Designing a nanobody against a Patescibacteria nucleotidyltransferase family protein

A phenylalanine projects from a helix of the target, and side chains from all three of the nanobody's binding loops gather around it. The target is a nucleotidyltransferase family protein from the Patescibacteria group. Nothing here is measured: both structures and binding effects are computational predictions.

Target sequence: MSKEKLKKSIRQAIEQDPHKQDILKVSLFGSYAYGQPKPDSDVDILIEFDPKSVVGFFKLFDIKDNFEKHLEKKVDLVTPEQLSQYFRDKVLQKAEKIYERR

Starting nanobody: EVQLVESGGGLVQTGDSLRLSCAASGSTSGISKMAWFRQAPGKQRELVARVNSGLTTKYADFAKVRFTISRDTAKQTVYLQMSSLRPEDTAVYYCAVYQGDIDYWGQGTQVTVSS

Co-folded model of the target and the binder:
Amino acid sequence: MSKEKLKKSIRQAIEQDPHKQDILKVSLFGSYAYGQPKPDSDVDILIEFDPKSVVGFFKLFDIKDNFEKHLEKKVDLVTPEQLSQYFRDKVLQKAEKIYERR
Amino acid sequence: EVQLVESGGGLVQTGDSLRLSCAASGSTSGISKMAWFRQAPGKQRELVARVNSGLTTKYADFAKVRFTISRDTAKQTVYLQMSSLRPEDTAVYYCAVYQGDIDYWGQGTQVTVSS
Repeated sequence: MSKEKLKKSIRQAIEQDPHKQDILKVSLFGSYAYGQPKPDSDVDILIEFDPKSVVGFFKLFDIKDNFEKHLEKKVDLVTPEQLSQYFRDKVLQKAEKIYERR
Repeated sequence: EVQLVESGGGLVQTGDSLRLSCAASGSTSGISKMAWFRQAPGKQRELVARVNSGLTTKYADFAKVRFTISRDTAKQTVYLQMSSLRPEDTAVYYCAVYQGDIDYWGQGTQVTVSS
């Protein structure tokens, strides 16, 4: 799967997600963004939610499952708060934006 | 508010079975999903299995063959039948319910599987 096809599939997954209204921004990082992914590599997705939204584990896992269904690949879905301070700035600098709510 | 009480954890041997139970009490109307999560030392909390009010289930890949989730709606109780347990199943198992966009959690029950 080409990187452009992957990005398109991510956008389609977001457009069809019942929780789209909670999602502010989605970016790609890790091997699929700037590395050399293996066939069994997870797709690393950085997701930022509306601060007014309540997003717990049930909602987060539903969103993750929706991405995995559309991409037909395992997804590592991470929020900025879950990144350690040592990696956060580097990931945010290198992450490739896919979607941002207007 | 919903309160959750887990039971059934313990120390077992590789290959054994366990059945976990979780009873929900309090304001339980409107619970749309019930689930088991687990967290091993040094790892993030992960879904084991989930069941909705219509009894449709979803399992993590590691659980699909060996574990069965079930729900008794009349008792507002969710169960996890675990079989063929392995040392890597060692974790704290948490009951959780989804109601009105809010996750409610039990205190967790320890499952330890010795080799």

Numbering runs sequentially along each chain and follows no antibody scheme. The central residue is target Phe58, with Phe57 and Phe61 nearby and the charged Lys59, Asp62 and Asp65 alongside. The binder meets them with its loops (CDR1, CDR2 and CDR3) and its framework. Each mutant is made from the current lead and compared with it, beginning with the starting design.

1. Changing binder alanine 96 to phenylalanine is predicted to be very harmful to binding. Ala96, in CDR3, rests its methyl group against target Phe58, whereas the mutant has no reliable docked arrangement. The new ring probably claims space that the target's own ring needs.

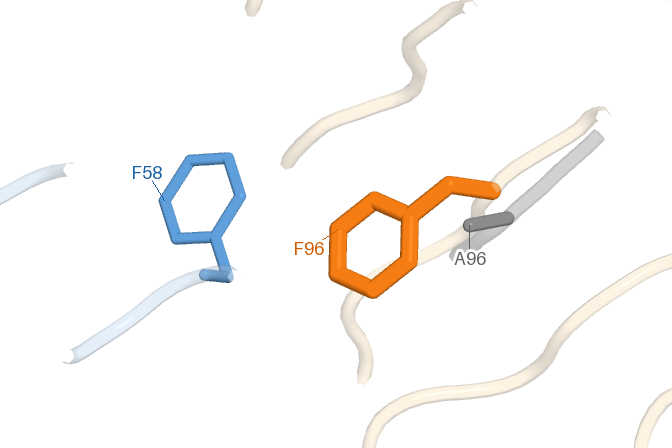
Alanine 96 to phenylalanine beside target Phe58, with the old side chain gray, the new one orange and target residues blue. These views use one predicted model apiece and draw its polar contacts as dashes; the description keeps to bonds found in a majority of the models.

2. For serine 29 to alanine, the computed verdict is an equivalent binder. Neither side chain at this CDR1 position keeps steady contact with the target, so the hydroxyl appears dispensable. Elsewhere, binder Lys58 stops nestling against target Asp65. The starting design remains the lead.

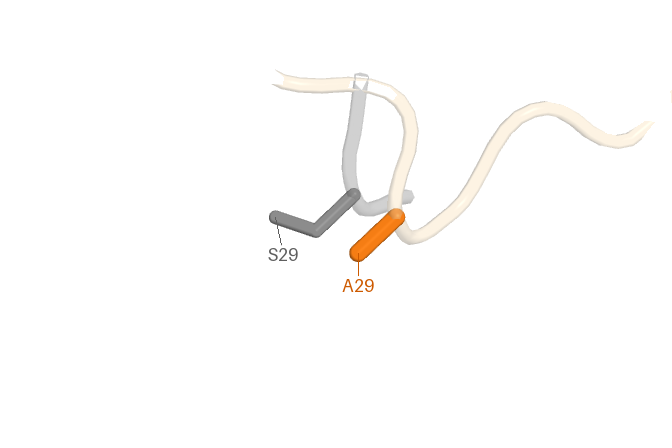
Serine 29 to alanine, with no target residue near enough to draw.

3. Given tyrosine 98 to valine, the binder is predicted to bind worse. Tyr98 in CDR3 lies against target Phe58, and with valine the complex cannot be placed with confidence. A short, branched side chain presumably cannot supply the broad surface of an aromatic ring.

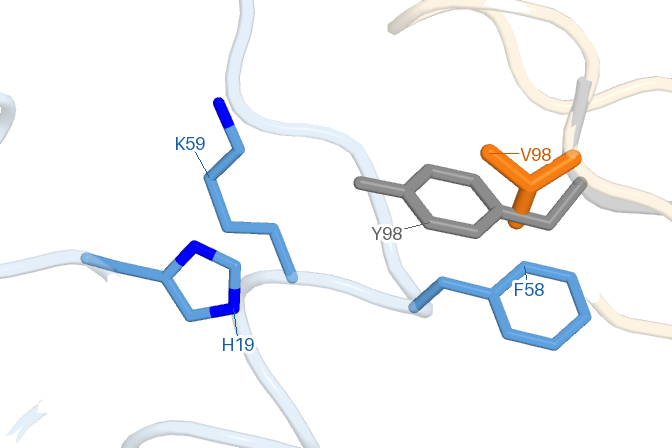
Tyrosine 98 to valine near target His19, Phe58 and Lys59.

4. Threonine 57 to alanine is predicted to benefit binding. This CDR2 position has no steady target contact before or after, but the interface shifts. Binder Tyr98 gains contact with target Lys59, and binder Ile102 with target Val54. Binder Phe37 leaves target Phe58, binder Arg45 leaves target Phe57, and binder Arg50 gives up its salt bridge to target Asp62. The effect seems indirect, and these exchanges do not clearly explain it. This mutant becomes the current lead.

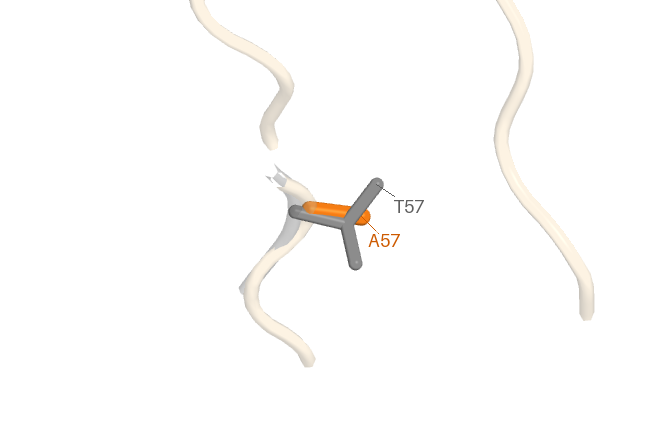
Threonine 57 to alanine, with the old binder laid onto the new pose and no target residue close enough to show.

5. With tyrosine 98 to phenylalanine, the prediction is a binder on a par with the lead. The new ring touches target Phe58 and Lys59 just as tyrosine does, although the salt bridge from binder Asp61 to target Lys74 disappears. Taken with the valine mutant, this suggests that the ring matters and its hydroxyl does not. Tyr98 stays.

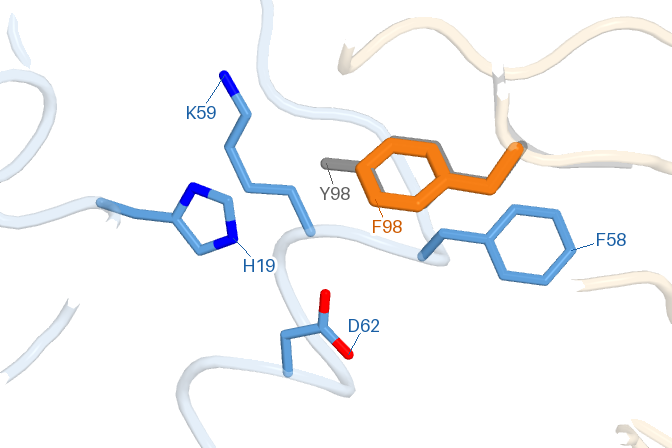
Tyrosine 98 to phenylalanine among target His19, Phe58, Lys59 and Asp62.

6. If alanine 96 is changed to tryptophan, binding is expected to be much weaker. The close fit of alanine against target Phe58 gives way to a complex with no dependable pose. Both large aromatics fare alike here, which points to a shortage of room.

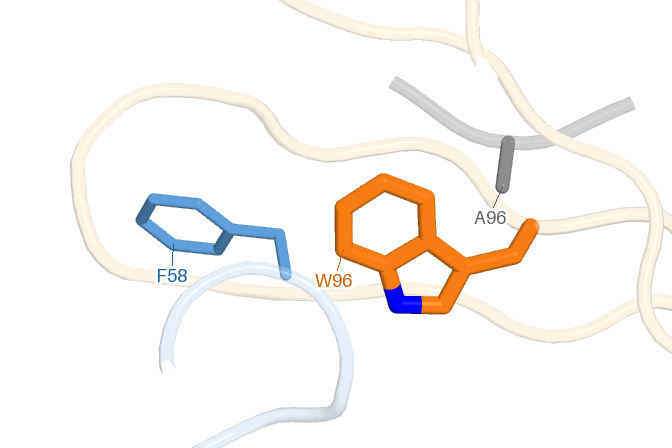
Alanine 96 to tryptophan next to target Phe58.

7. Arginine 50 to lysine harms predicted binding. In the current lead, this CDR2 arginine leans on target Phe61 and forms a salt bridge with target Asp65. Lysine pairs with both Asp62 and Asp65 but leaves Phe61, and binder Ile102 loses target Val54. The added charge pairing apparently does not make up for the lost packing.

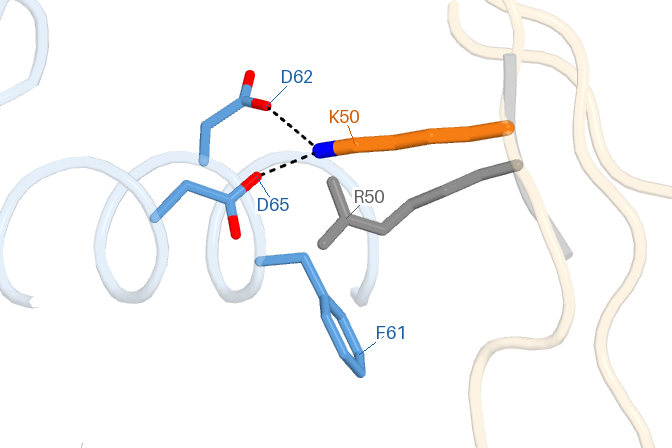
Arginine 50 to lysine facing target Phe61, Asp62 and Asp65.

8. The modelled verdict on arginine 50 to valine is an equivalent binder. Valine cannot form the salt bridge to target Asp65, yet it stays against target Phe61. Binder Phe37 loses Phe61, and binder Ile102 again loses Val54. Comparing arginine, lysine and valine, we can infer that covering Phe61 counts for more at this position than carrying a positive charge. The lead keeps Arg50.

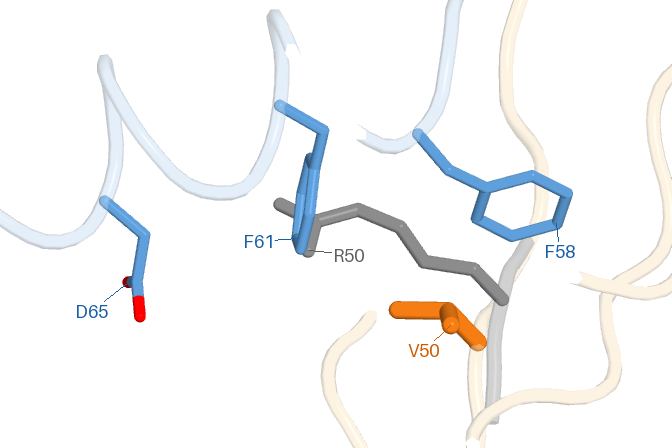
Arginine 50 to valine with target Phe58, Phe61 and Asp65.

9. With lysine 33 to aspartate, the binder is expected to bind no differently. Lys33 in CDR1 touches target Phe58 and pairs with target Asp62, and aspartate keeps only the Phe58 contact. Meanwhile binder Phe37 and Arg50 both reach Phe58, and Arg50 switches its salt bridge from Asp65 to Asp62. That rearrangement may be why a charge reversal is tolerated. The lead is unchanged.

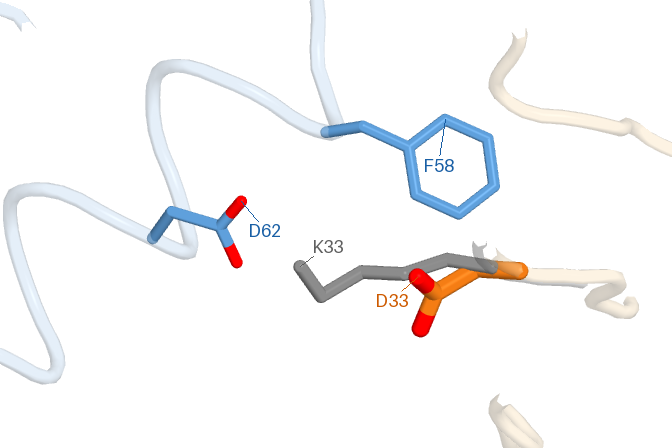
Lysine 33 to aspartate beside target Phe58 and Asp62.

10. Aspartate 103 to asparagine does great harm to predicted binding. Asp103 in CDR3 sits against target Gly56 and Phe58 and hydrogen bonds to the backbone of Phe57, while the mutant finds no convincing placement. Asparagine is nearly the same size, so charge is the likely issue. Backbone NH groups at the start of a helix, where Phe57 lies, are good partners for a carboxylate.

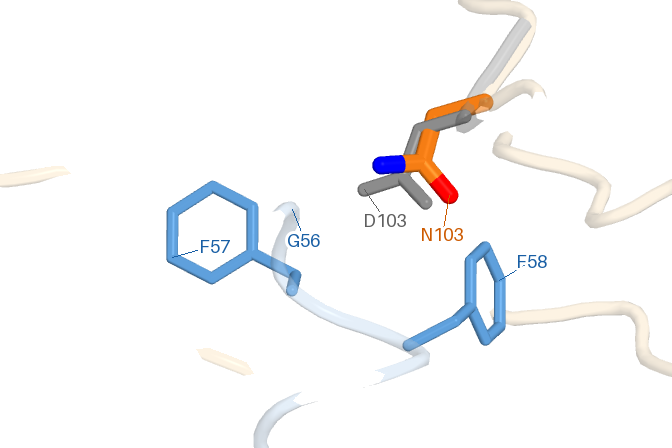
Aspartate 103 to asparagine at target Gly56, Phe57 and Phe58.

11. For lysine 33 to tyrosine, the computed verdict is an impaired binder. Tyrosine still touches target Phe58 and trades the salt bridge to target Asp62 for a hydrogen bond, while binder Ile102 loses Val54. The contacts alone do not account for the decline, though a rigid ring may fit this spot poorly.

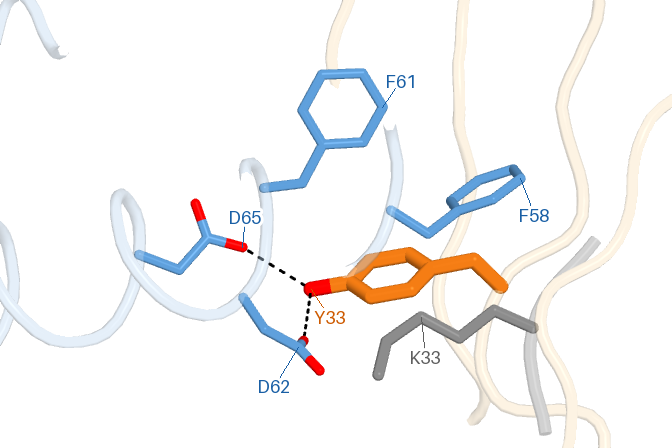
Lysine 33 to tyrosine near target Phe58, Phe61, Asp62 and Asp65.

12. Given aspartate 103 to tyrosine, the binder is expected to bind far worse. No trustworthy pose remains to replace the one in which aspartate grips the backbone of target Phe57. Like asparagine, tyrosine lacks the negative charge, and its bulk may also crowd target Gly56 and Phe58.

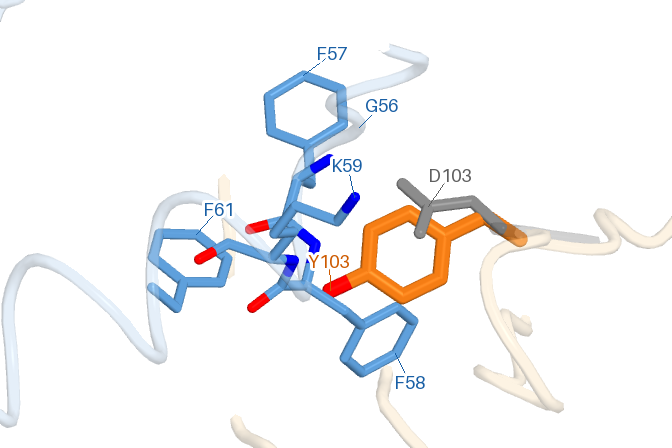
Aspartate 103 to tyrosine, laid onto the earlier design's pose, with target Gly56, Phe57, Phe58, Lys59 and Phe61.

13. Alanine 35 to glutamate is severely harmful to modelled binding. Ala35 in CDR1 lies against target Phe58, and with glutamate the docking becomes uncertain. The replacement probably forces a larger, charged group into a snug nonpolar space, although this mutant cannot separate size from charge.

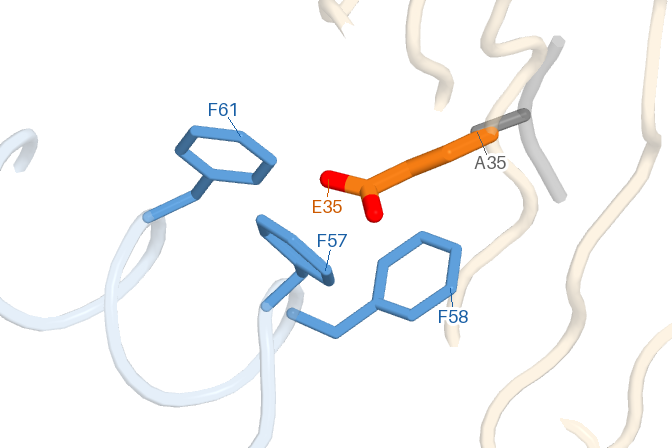
Alanine 35 to glutamate, laid onto the earlier design's pose, with target Phe57, Phe58 and Phe61.

14. Aspartate 101 to tyrosine yields a binder predicted to match the lead. Asp101 in CDR3 touches target Lys59 and forms a salt bridge with it. Tyrosine meets target His19 instead, and binder Ile102 loses Val54. Either the new contact offsets the losses or none of them weighs much. Asp101 is retained.

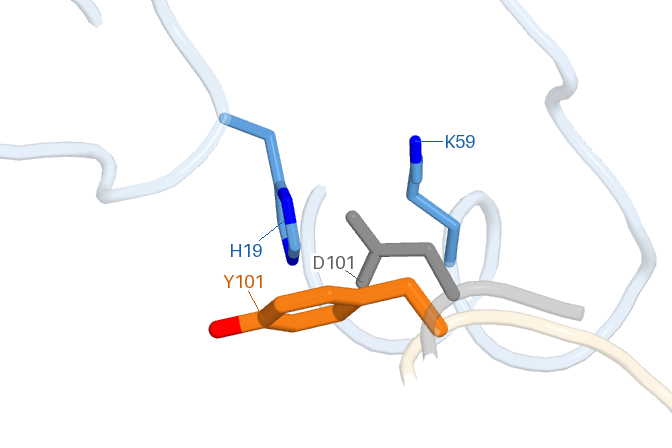
Aspartate 101 to tyrosine near target His19 and Lys59.

15. If the binder is given lysine 33 to glutamine, it is predicted to bind better. Glutamine keeps the contact with target Phe58 and offers target Asp62 a hydrogen bond in place of the salt bridge, while binder Ile102 loses Val54. Tyrosine makes the same contacts and fares worse, so the hydrogen bond is not the whole explanation. A slim, neutral, polar side chain may simply sit more comfortably between a ring and an acid. This mutant becomes the current lead, carrying Gln33 and Ala57.

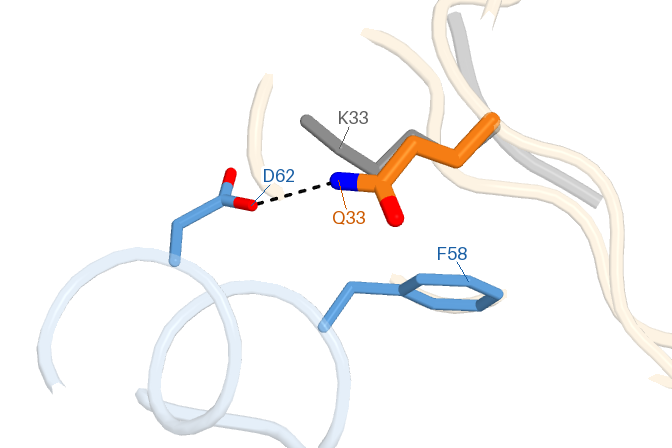
Lysine 33 to glutamine beside target Phe58 and Asp62.

16. Isoleucine 102 to phenylalanine is inconsequential for predicted binding. In the current lead, this CDR3 isoleucine only grazes target Val54. Phenylalanine settles against it, but the salt bridge from binder Asp101 to target Lys59 is lost. Extra nonpolar contact here seems to bring no net gain, and Ile102 stays.

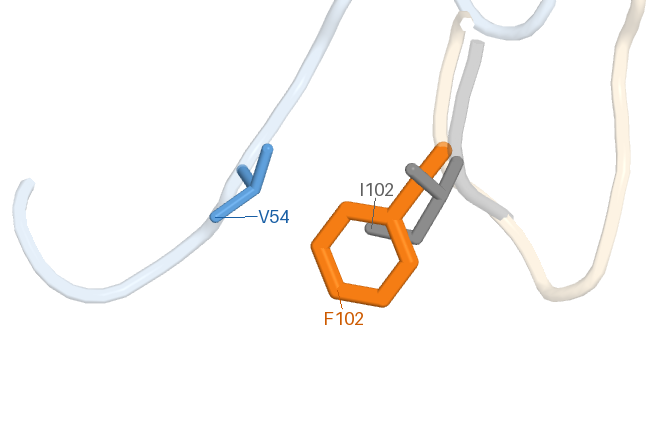
Isoleucine 102 to phenylalanine next to target Val54.

17. For glutamine 33 to isoleucine, the computed verdict is a greatly impaired binder. Isoleucine still touches target Phe58 but cannot hydrogen bond to target Asp62. Binder Phe37 gains Phe58 and binder Arg50 pairs with Asp62, without rescuing the mutant. Aspartate also lacks a bond to Asp62 and is tolerated, so the fault may lie in placing a branched, wholly nonpolar side chain beside that acid.

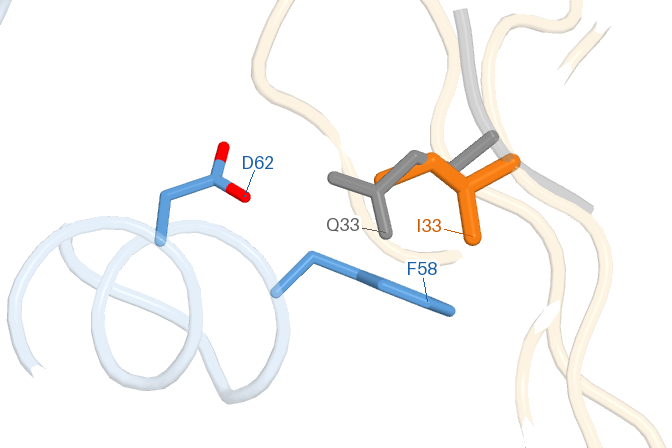
Glutamine 33 to isoleucine with target Phe58 and Asp62.

18. With aspartate 103 to glutamate, binding is expected to stay about the same. Glutamate keeps the contacts with target Gly56 and Phe58 and hydrogen bonds to the backbone of both Phe57 and Phe58. Binder Phe37 gains target Phe58 and binder Lys58 pairs with target Glu68, while binder Tyr98 and Asp101 lose target Lys59. Set against asparagine and tyrosine, this supports a need for a carboxylate, with some freedom in length. The lead keeps Asp103.

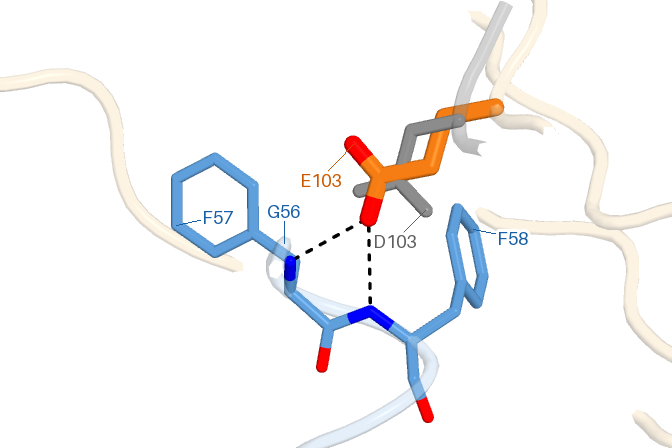
Aspartate 103 to glutamate at target Gly56, Phe57 and Phe58.

The best design overall is mutant 15, which combines threonine 57 to alanine with lysine 33 to glutamine. It is predicted to bind far better than the starting nanobody, and its modelled interface is moderately confident.

Final sequence: EVQLVESGGGLVQTGDSLRLSCAASGSTSGISQMAWFRQAPGKQRELVARVNSGLTAKYADFAKVRFTISRDTAKQTVYLQMSSLRPEDTAVYYCAVYQGDIDYWGQGTQVTVSS

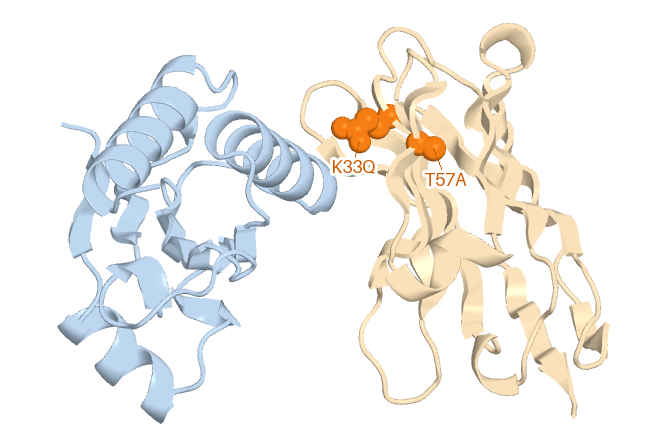
The whole final complex, with the target pale blue, the binder pale orange and the side chains that differ from the start as orange spheres.

The predictions favor a binder that makes room for target Phe58 and lines that space closely. This means small alanines at binder positions 35 and 96, and an aromatic ring, tyrosine or phenylalanine, at 98. Framework Phe37, Leu47 and Trp105 cover target Phe57 and Phe61 in the model, though none of them is varied here.

Around this core, the predictions favor aspartate or glutamate at binder position 103 to meet the target backbone at Phe57. Position 33 does best with glutamine reaching target Asp62, position 50 with a side chain that stays against target Phe61, and position 57 with alanine over threonine, for reasons that remain unclear. The salt bridges from binder positions 33, 50 and 101 each appear dispensable. The replacements to avoid are large rings at 96, glutamate at 35, valine at 98, lysine at 50, tyrosine or isoleucine at 33, and any that remove the negative charge at 103.